Scientist: The target is a PIN domain-containing protein from a Micrarchaeota archaeon: MKENYVLCDASSLISLTGACLDSVIDFFHDKFRVKFVVPQSVEYEAVARPLSLKTKIYCFSALRIQNLINKRAIEVVPESKDEKTKELMKQGNHIYHAAGKSLKLIQKGETEMLILSRELNIPSLLMDERTTRFLIESPITLKKHLEDEFHTHIMVNKKSLMSFSNRVKGMNVIRSTELVYTAYEEGFFSKFGSKESEAAEAALYRLKYAGCAVSFNELKEYSKMMK

The starting binder is a nanobody, numbered sequentially along its chain: EVQLAESGGGLVEPGGSLRLSCAASGRIEDFSRVGWGRQAPGKQRELVATIRRDGKINYVDSVKGRFTISRDNAKNTVYLQMNSLKPEDTAVYYCNARAWRLGEGLFDSWGQGTQVTVSS

Predicted complex (target, then binder):
């Protein structure tokens, strides 16, 4: 029996568990036989480090993620080698230039995810970071977004873009809001009966207040199709 | 991989009706959700009507009461009945199907589109 794998970053798991939506992970694991996978670096960032710091406010998500690991809904895998990560990160951070200076748009964590996606043949990524998603799926849209944000023309290094795009071809990014919305479409909230749509909408709003970088306009778009 | 082919678009006068059809190359009940989206000139594509595997139907407010989505699982076909059409409904209409696919994650497929033009 083949597993359906999803490679997860720290921020998406922190948002889901902070919103008390860790049962969405269980839902996909149980109903669709999805194996959620994190590298050791993500486990360290999301679980081990928060627990070792004794900062009580960060322990809530960390303990919930640990529980998902303990019951095997999340599997921890070895991180990639630093050299591959550094190479891809350099390529990604030399694509866009403002006023002759390269824009540093992708960090080590996101880059490691992309490397592992290729090495483990796991094309599905659970990742809330919007810039990396645009870079994978729509570099032209990212260029326009950057021009709007920085109020200047953004130069694109075509060689770096083509090299990076080849390395990420075939990957798809799923945001935590999209995972919850898909759970709604698959009946995750049906236990609320006539209040199913209200429960799903409330869950999406809790993601925002748990720290998910989702706008109120995006939430309104989800609400239109939940009535 | 499923292929979606739309038909039934055309030119219609305000207040008129059109029925769009979407033929799927696979079983439509295997998808979490099927539906219709539209893209007006200069605007982003938006979903307007959906039907879930369990039969729950949703519409956006702008078409509620005027549009009716339905499906025929035996024919692997999704329909959109559009009544009381307005010039604002002018767009390319796309069939959509979403599914969680083993080994690939979330799948979101769109057809080629069919033009609907409501004369002003």
């Amino acid at each position: 029996m083949k597993e359906n794998y999803v490679l997860c970053d720290a921020s998406s798991l922190i948002s889901l568990t902070g919103a008390c939506l860790d049962s969405v992970i269980d839902f996909f694991h149980d109903k669709f036989r999805v194996k959620f996978v994190v590298p050791q670096s993500v486990e360290y960032e999301a679980v081990a480090r928060p627990l070792s710091l004794k900062t009580k406010i960060y322990c809530f998500s960390a303990l919930r993620i640990q529980n998902l690991i303990n019951k095997r809904a999340i599997e921890v895998v070895p991180e990639s080698k630093d050299e591959k990560t550094k190479e891809l990160m350099k390529q990604g951070n030399h694509i866009y230039h403002a006023a002759g200076k390269s824009l540093k748009l992708i960090q080590k964590g996101e880059t490691e995810m992309l490397i592992l996606s290729r090495e483990l043949n796991i094309p599905s990524l659970l990742m809330d970071e919007r810039t990396t998603r645009f870079l994978i799926e729509s570099p032209i849209t990212l260029k326009k977004h950057l021009e709007d944000e920085f109020h200047t023309h953004i130069m694109v290094n075509k060689k770096s873009l083509m090299s990076f795009s080849n390395r990420v071809k075939g990957m798809n990014v799923i945001r935590s809001t999209e995972l919850v919305y898909t759970a709604y479409e698959e009946g995750f909230f049906s236990k609320f009966g006539s209040k199913e749509s209200e429960a799903a909408e409330a869950a999406l709003y809790r993601l925002k207040y748990a720290g998910c970088a989702v706008s109120f306009n995006e939430l309104k778009e989800y609400s239109k199709m939940m009535k | 991989e499923v292929q979606l082919a739309e038909s039934g678009g055309g030119l219609v006068e305000p207040g008129g009706s059109l029925r769009l059809s979407c033929a799927a190359s696979g079983r439509i009940e295997d998808f979490s959700r099927v539906g219709w989206g539209r893209q007006a000139p200069g605007k982003q594509r938006e979903l307007v009507a959906t039907i879930r595997r369990d039969g729950k139907i949703n519409y956006v407010d702008s078409v509620k009461g005027r549009f009716t989505i339905s499906r025929d699982n035996a024919k692997n076909t999704v329909y959109l009945q559009m009544n009381s059409l307005k010039p604002e409904d002018t767009a390319v209409y796309y069939c959509n199907a979403r599914a969680w696919r083993l080994g690939e994650g979330l799948f979101d497929s769109w057809g080629q589109g069919t033009q609907v033009t409501v004369s002003s």

Colleague: Every structure and binding outcome here is computed, and none is measured.

Scientist: Should I expect R52V with L102E in the binder to leave binding intact, or change it?

Colleague: Leave it about intact, by prediction, so neither is kept. In CDR2, valine still touches target E185 but loses arginine's salt bridge to E196 and hydrogen bond to the Y184 backbone. In CDR3, glutamate trades contact with target N4 for a hydrogen bond to the K2 backbone. Gains may offset losses.

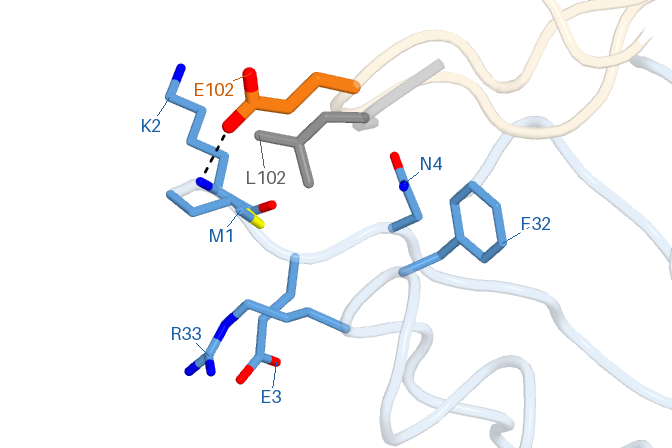
L102E near target K2, E3 and N4, with the old side chain gray, the new one orange and target residues blue. Throughout, dashed lines are the polar contacts of just the one model drawn; the discussion ignores those that don't recur across predictions.

Scientist: I'm worried R53G might wreck binding. Should I be?

Colleague: Yes, binding is predicted to worsen greatly. This CDR2 arginine forms a salt bridge with target E186, and with glycine the binder has no reliable placement. Losing the charge pair, and perhaps loosening the loop, could explain it.

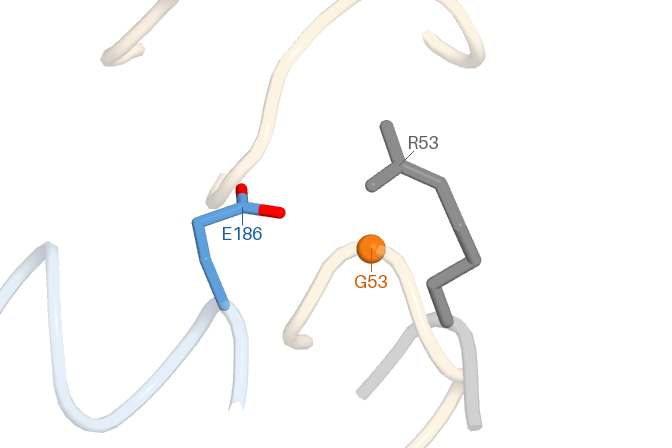
R53G beside target E186.

Scientist: What consequence does G103N have for binding?

Colleague: Predicted binding becomes much weaker. The CDR3 glycine hydrogen-bonds through its backbone to target N4, whereas asparagine only grazes E3, N4, P123 and S124. Binder T50 and N58 also lose contact with target M225. The loop may need a shape that glycine adopts more easily.

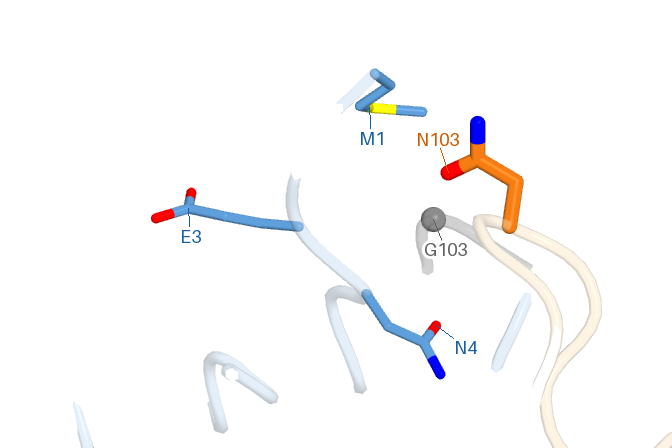
G103N near target M1, E3 and N4.

Scientist: Would R52H with L106A preserve binding, or change it?

Colleague: Change it, much for the worse, with no dependable bound arrangement predicted. Histidine lacks arginine's reach toward target E196, and alanine in CDR3 removes most of the side chain lying against target I174 and T182. Either could be responsible.

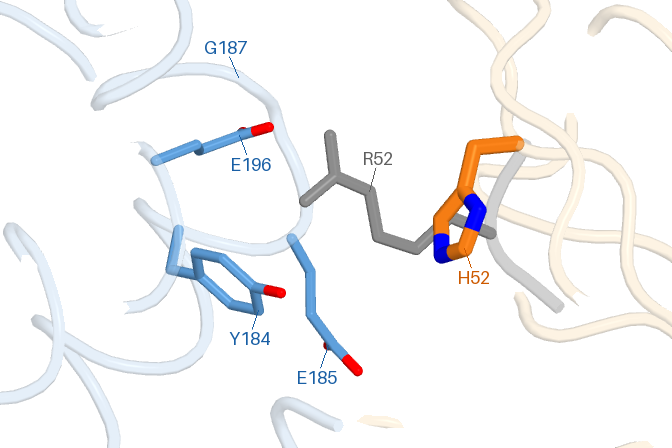
R52H near target Y184, E185 and E196.

Scientist: Should I worry that G105R might damage binding?

Colleague: Yes, binding is expected to worsen. Glycine's backbone hydrogen bond to target S124 gives way to a salt bridge with E137, but the arginine also sits against the target's positive R133. The binder shifts, and its S32 loses target E186. The new charge pair apparently cannot repay those costs.

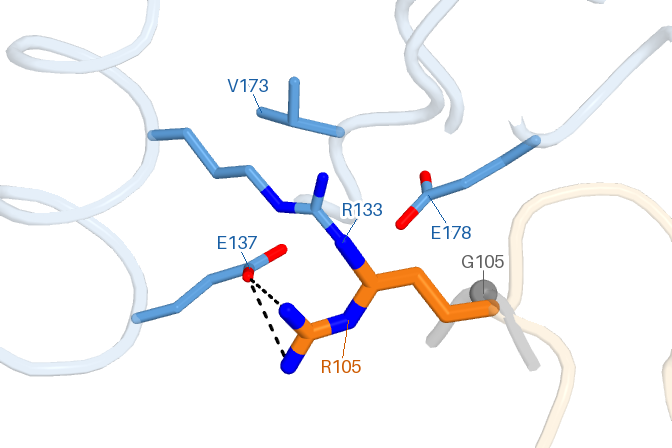
G105R near target R133 and E137, with the old binder laid onto the new pose.

Scientist: What does R52Y do to binding?

Colleague: Modelled binding becomes far weaker. Arginine engages target Y184, E185 and E196, while the tyrosine candidate finds no convincing position. Since valine is tolerated here alongside L102E, the bulky ring may matter more than the missing charge.

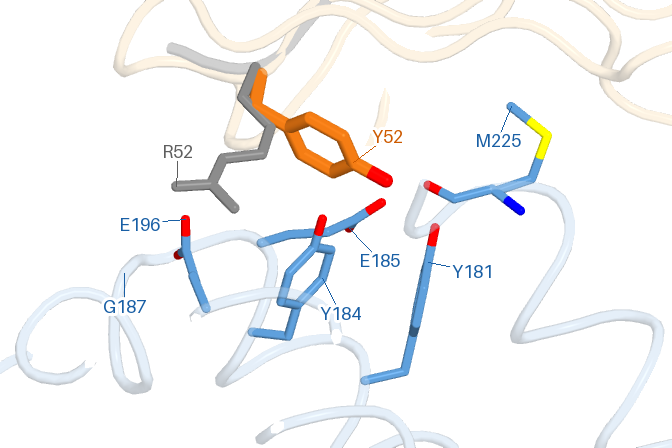
R52Y near target Y184, E185 and E196, with the variant laid onto the earlier design's pose.

Scientist: Should I expect W100L to leave binding intact?

Colleague: No, expect a large loss. This CDR3 tryptophan nestles among target V6, F28, F32, V34, I174 and L179, and with leucine the binder cannot be placed with confidence. Leucine is hydrophobic too, but probably too small for that pocket.

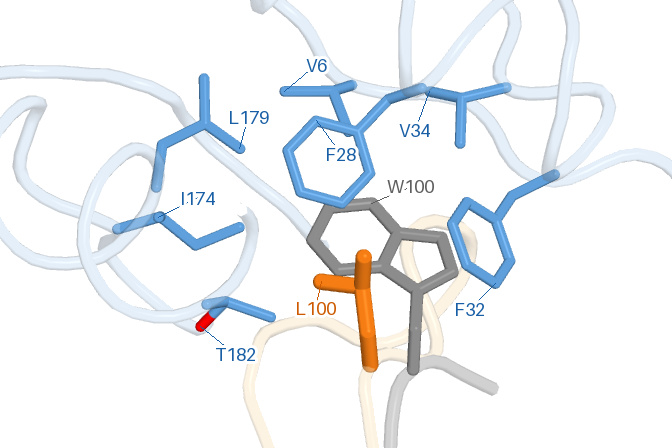
W100L among target V6, F28, F32, V34, I174 and L179.

Scientist: I'm worried about S32Q. Should I be?

Colleague: Yes, predicted binding falls sharply. The CDR1 serine rests against target E186 and hydrogen-bonds to it, whereas glutamine leaves the complex uncertain. It can also donate hydrogen bonds, but may be too long for this spot.

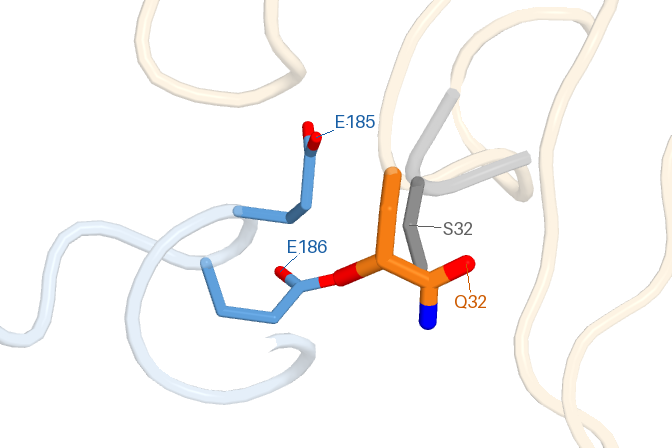
S32Q beside target E185 and E186.

Scientist: What follows from K56M with R101N?

Colleague: Much weaker predicted binding, with no trustworthy pose. In CDR2, K56 hydrogen-bonds to target Y184 and S197 and pairs with E196, which methionine cannot reproduce. In CDR3, R101 binds target N4 through its backbone. That makes K56M the likelier cause, though neither is isolated.

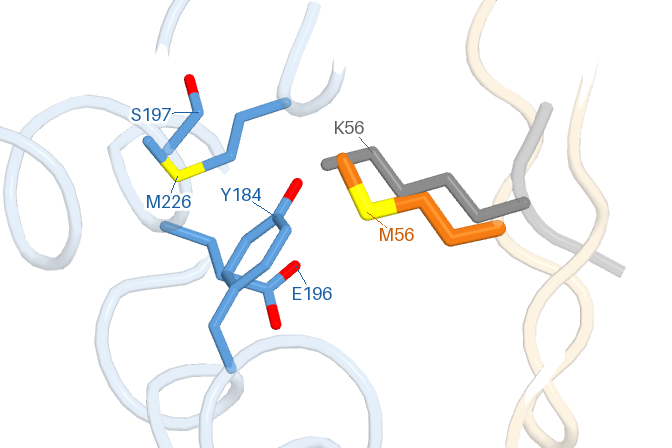
K56M near target Y184, E196 and S197.

Scientist: Does R101T leave binding intact, or change it?

Colleague: It leaves predicted binding about the same. Threonine keeps the backbone hydrogen bond to target N4, suggesting that the arginine side chain is dispensable. The starting sequence remains the best design so far.

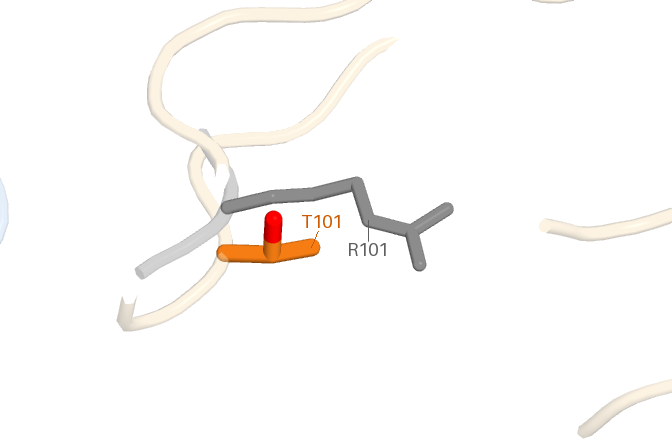
R101T, with no target residue close enough to be drawn.

Scientist: Might N58I spoil binding?

Colleague: Yes, it is predicted to weaken it. The CDR2 asparagine touches target M225 and hydrogen-bonds to its backbone. Isoleucine touches both M225 and M226, but its side chain cannot make that bond, which seems worth more than the added nonpolar contact.

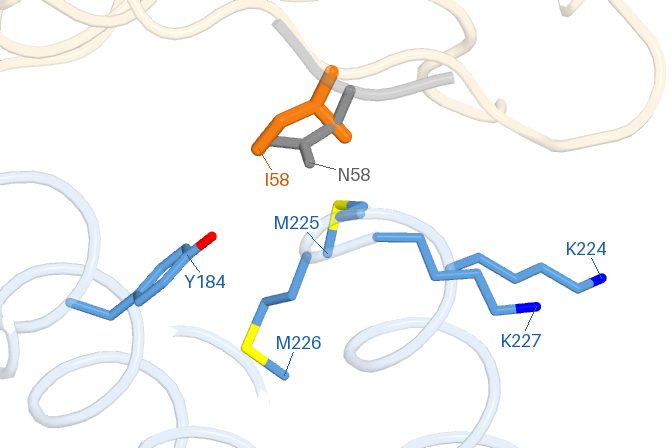
N58I near target M225, M226 and K227.

Scientist: What consequence does T50A have?

Colleague: Predicted binding becomes stronger, making this the best design so far. The CDR2 threonine leans on target M225, which alanine hardly reaches, and binder N58 moves its hydrogen bond from the backbone of target M225 to that of K227. A smaller residue may let the target's C-terminal end settle more comfortably.

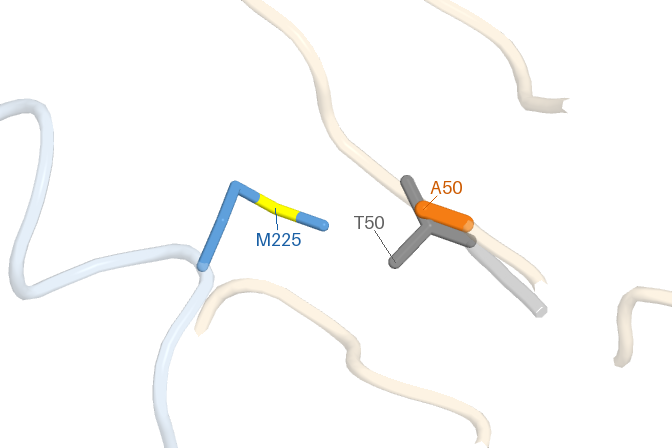
T50A beside target M225.

Scientist: On top of T50A, should I expect A99G with L102N to change binding?

Colleague: Yes, for the better in the prediction, and both are carried forward. In CDR3, position 99 has no consistent target contact either way. L102, which touches target K2 in this background, becomes an asparagine that hydrogen-bonds to N4. A polar residue may suit this polar stretch, or glycine may help the loop bend, but their effects cannot be separated.

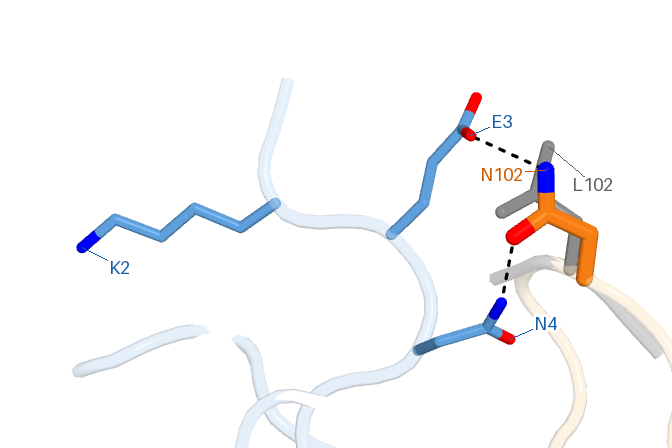
L102N near target K2, E3 and N4.

Scientist: I'm worried S32K with N102L might wreck binding. Should I be?

Colleague: Yes, computed binding is far worse than for the best design so far, and the binder's placement is uncertain. The substitutions remove the serine that bonds to target E186 and the asparagine that bonds to target N4. Lysine would complement E186 in charge but, like glutamine, may be too long. Leucine is tolerated at 102 in earlier designs, so I suspect S32K more.

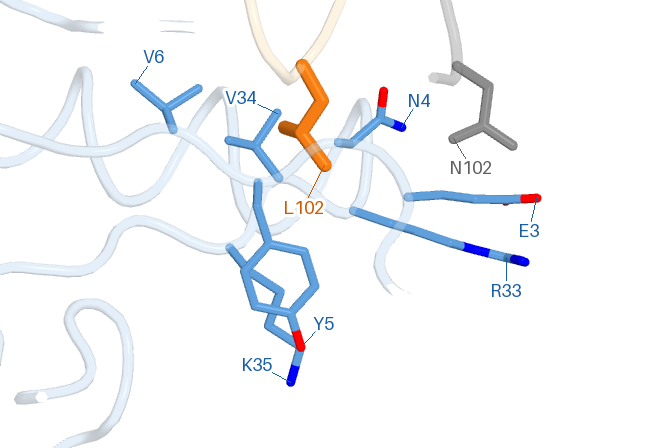
N102L near target E3, N4 and V34, with the variant laid onto the earlier design's pose.

Scientist: How do R52S and L106P together affect binding?

Colleague: It is predicted to become much weaker. Serine only brushes target E185, giving up Y184 and E196. Proline loses leucine's contacts with target I174, E178 and T182, and its backbone hydrogen bond to N172. Binder N102 and G103 also let go of target N4, so proline's rigid backbone may distort CDR3, though R52S could contribute.

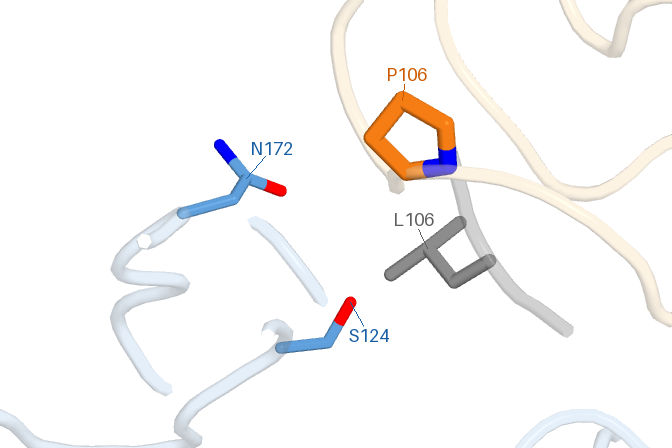
L106P near target S124 and N172, with the old binder laid onto the new pose.

Scientist: Would W100L leave binding intact in the current background?

Colleague: No, it again changes predicted binding much for the worse. Leucine reaches target F28 and F32 but loses V6, V34, I174 and L179, supporting the idea that it underfills the pocket.

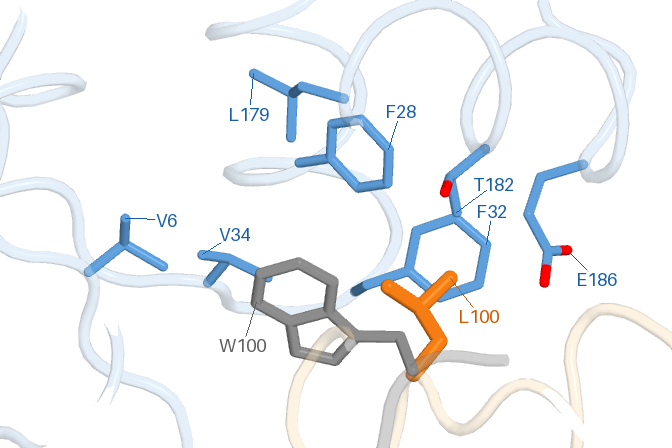
W100L among target V6, F28, F32, V34 and L179.

Scientist: Is L106I a reason to worry?

Colleague: No, it is predicted to enhance binding, and it is kept. Isoleucine retains target I174 and E178 while losing T182 and the backbone bond to N172. Nearby, binder N102 and G103 give up their hydrogen bonds to target N4. N102 now bonds to the backbone of target F32, and G103 to target E3 and N172. Branching closer to the backbone may favor this rearranged loop.

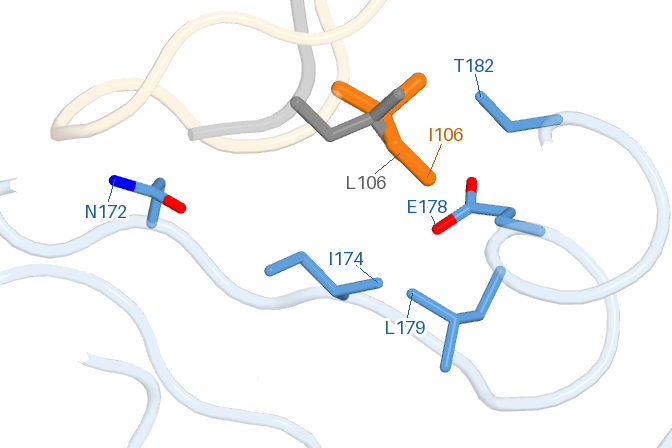
L106I near target N172, I174, E178 and T182.

Scientist: Which candidate is best overall?

Colleague: The one carrying T50A, A99G, L102N and L106I. It has a confidently modelled interface and is predicted to bind far better than the start: EVQLAESGGGLVEPGGSLRLSCAASGRIEDFSRVGWGRQAPGKQRELVAAIRRDGKINYVDSVKGRFTISRDNAKNTVYLQMNSLKPEDTAVYYCNARGWRNGEGIFDSWGQGTQVTVSS

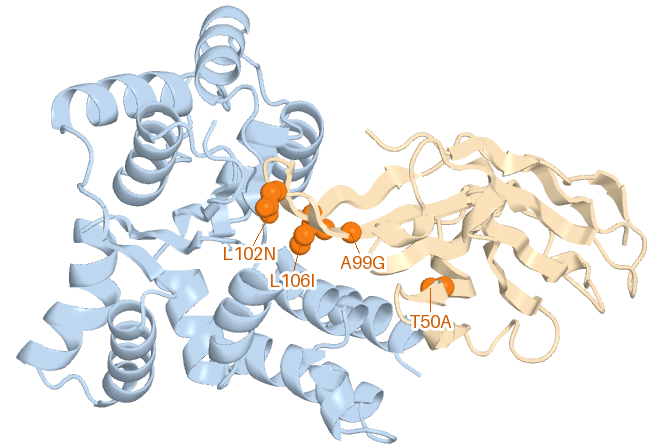
The final complex, with the target pale blue, the binder pale orange and side chains that differ from the start as orange spheres.

Scientist: So what does this target want from a binder?

Colleague: The predictions favor tryptophan at binder position 100, filling the hydrophobic pocket around target F28 and F32. They also favor positive residues facing target E185, E186 and E196. Binder R53 has the clearest support and K56 is probably important, while R33 and R98 form salt bridges but are never varied. R52 appears less strictly required.

Elsewhere on the binder, they favor a short hydrogen-bonding serine at 32, a small alanine at 50 and an asparagine at 58 to bond with the target's backbone. In CDR3, they favor glycines at 103 and 105, isoleucine at 106, and G99 with N102 as a pair.

They argue against shrinking W100, stripping the side chain from R53, lengthening S32, putting tyrosine at 52 or isoleucine at 58, and adding bulky side chains at 103 or 105, even when that offers a new salt bridge.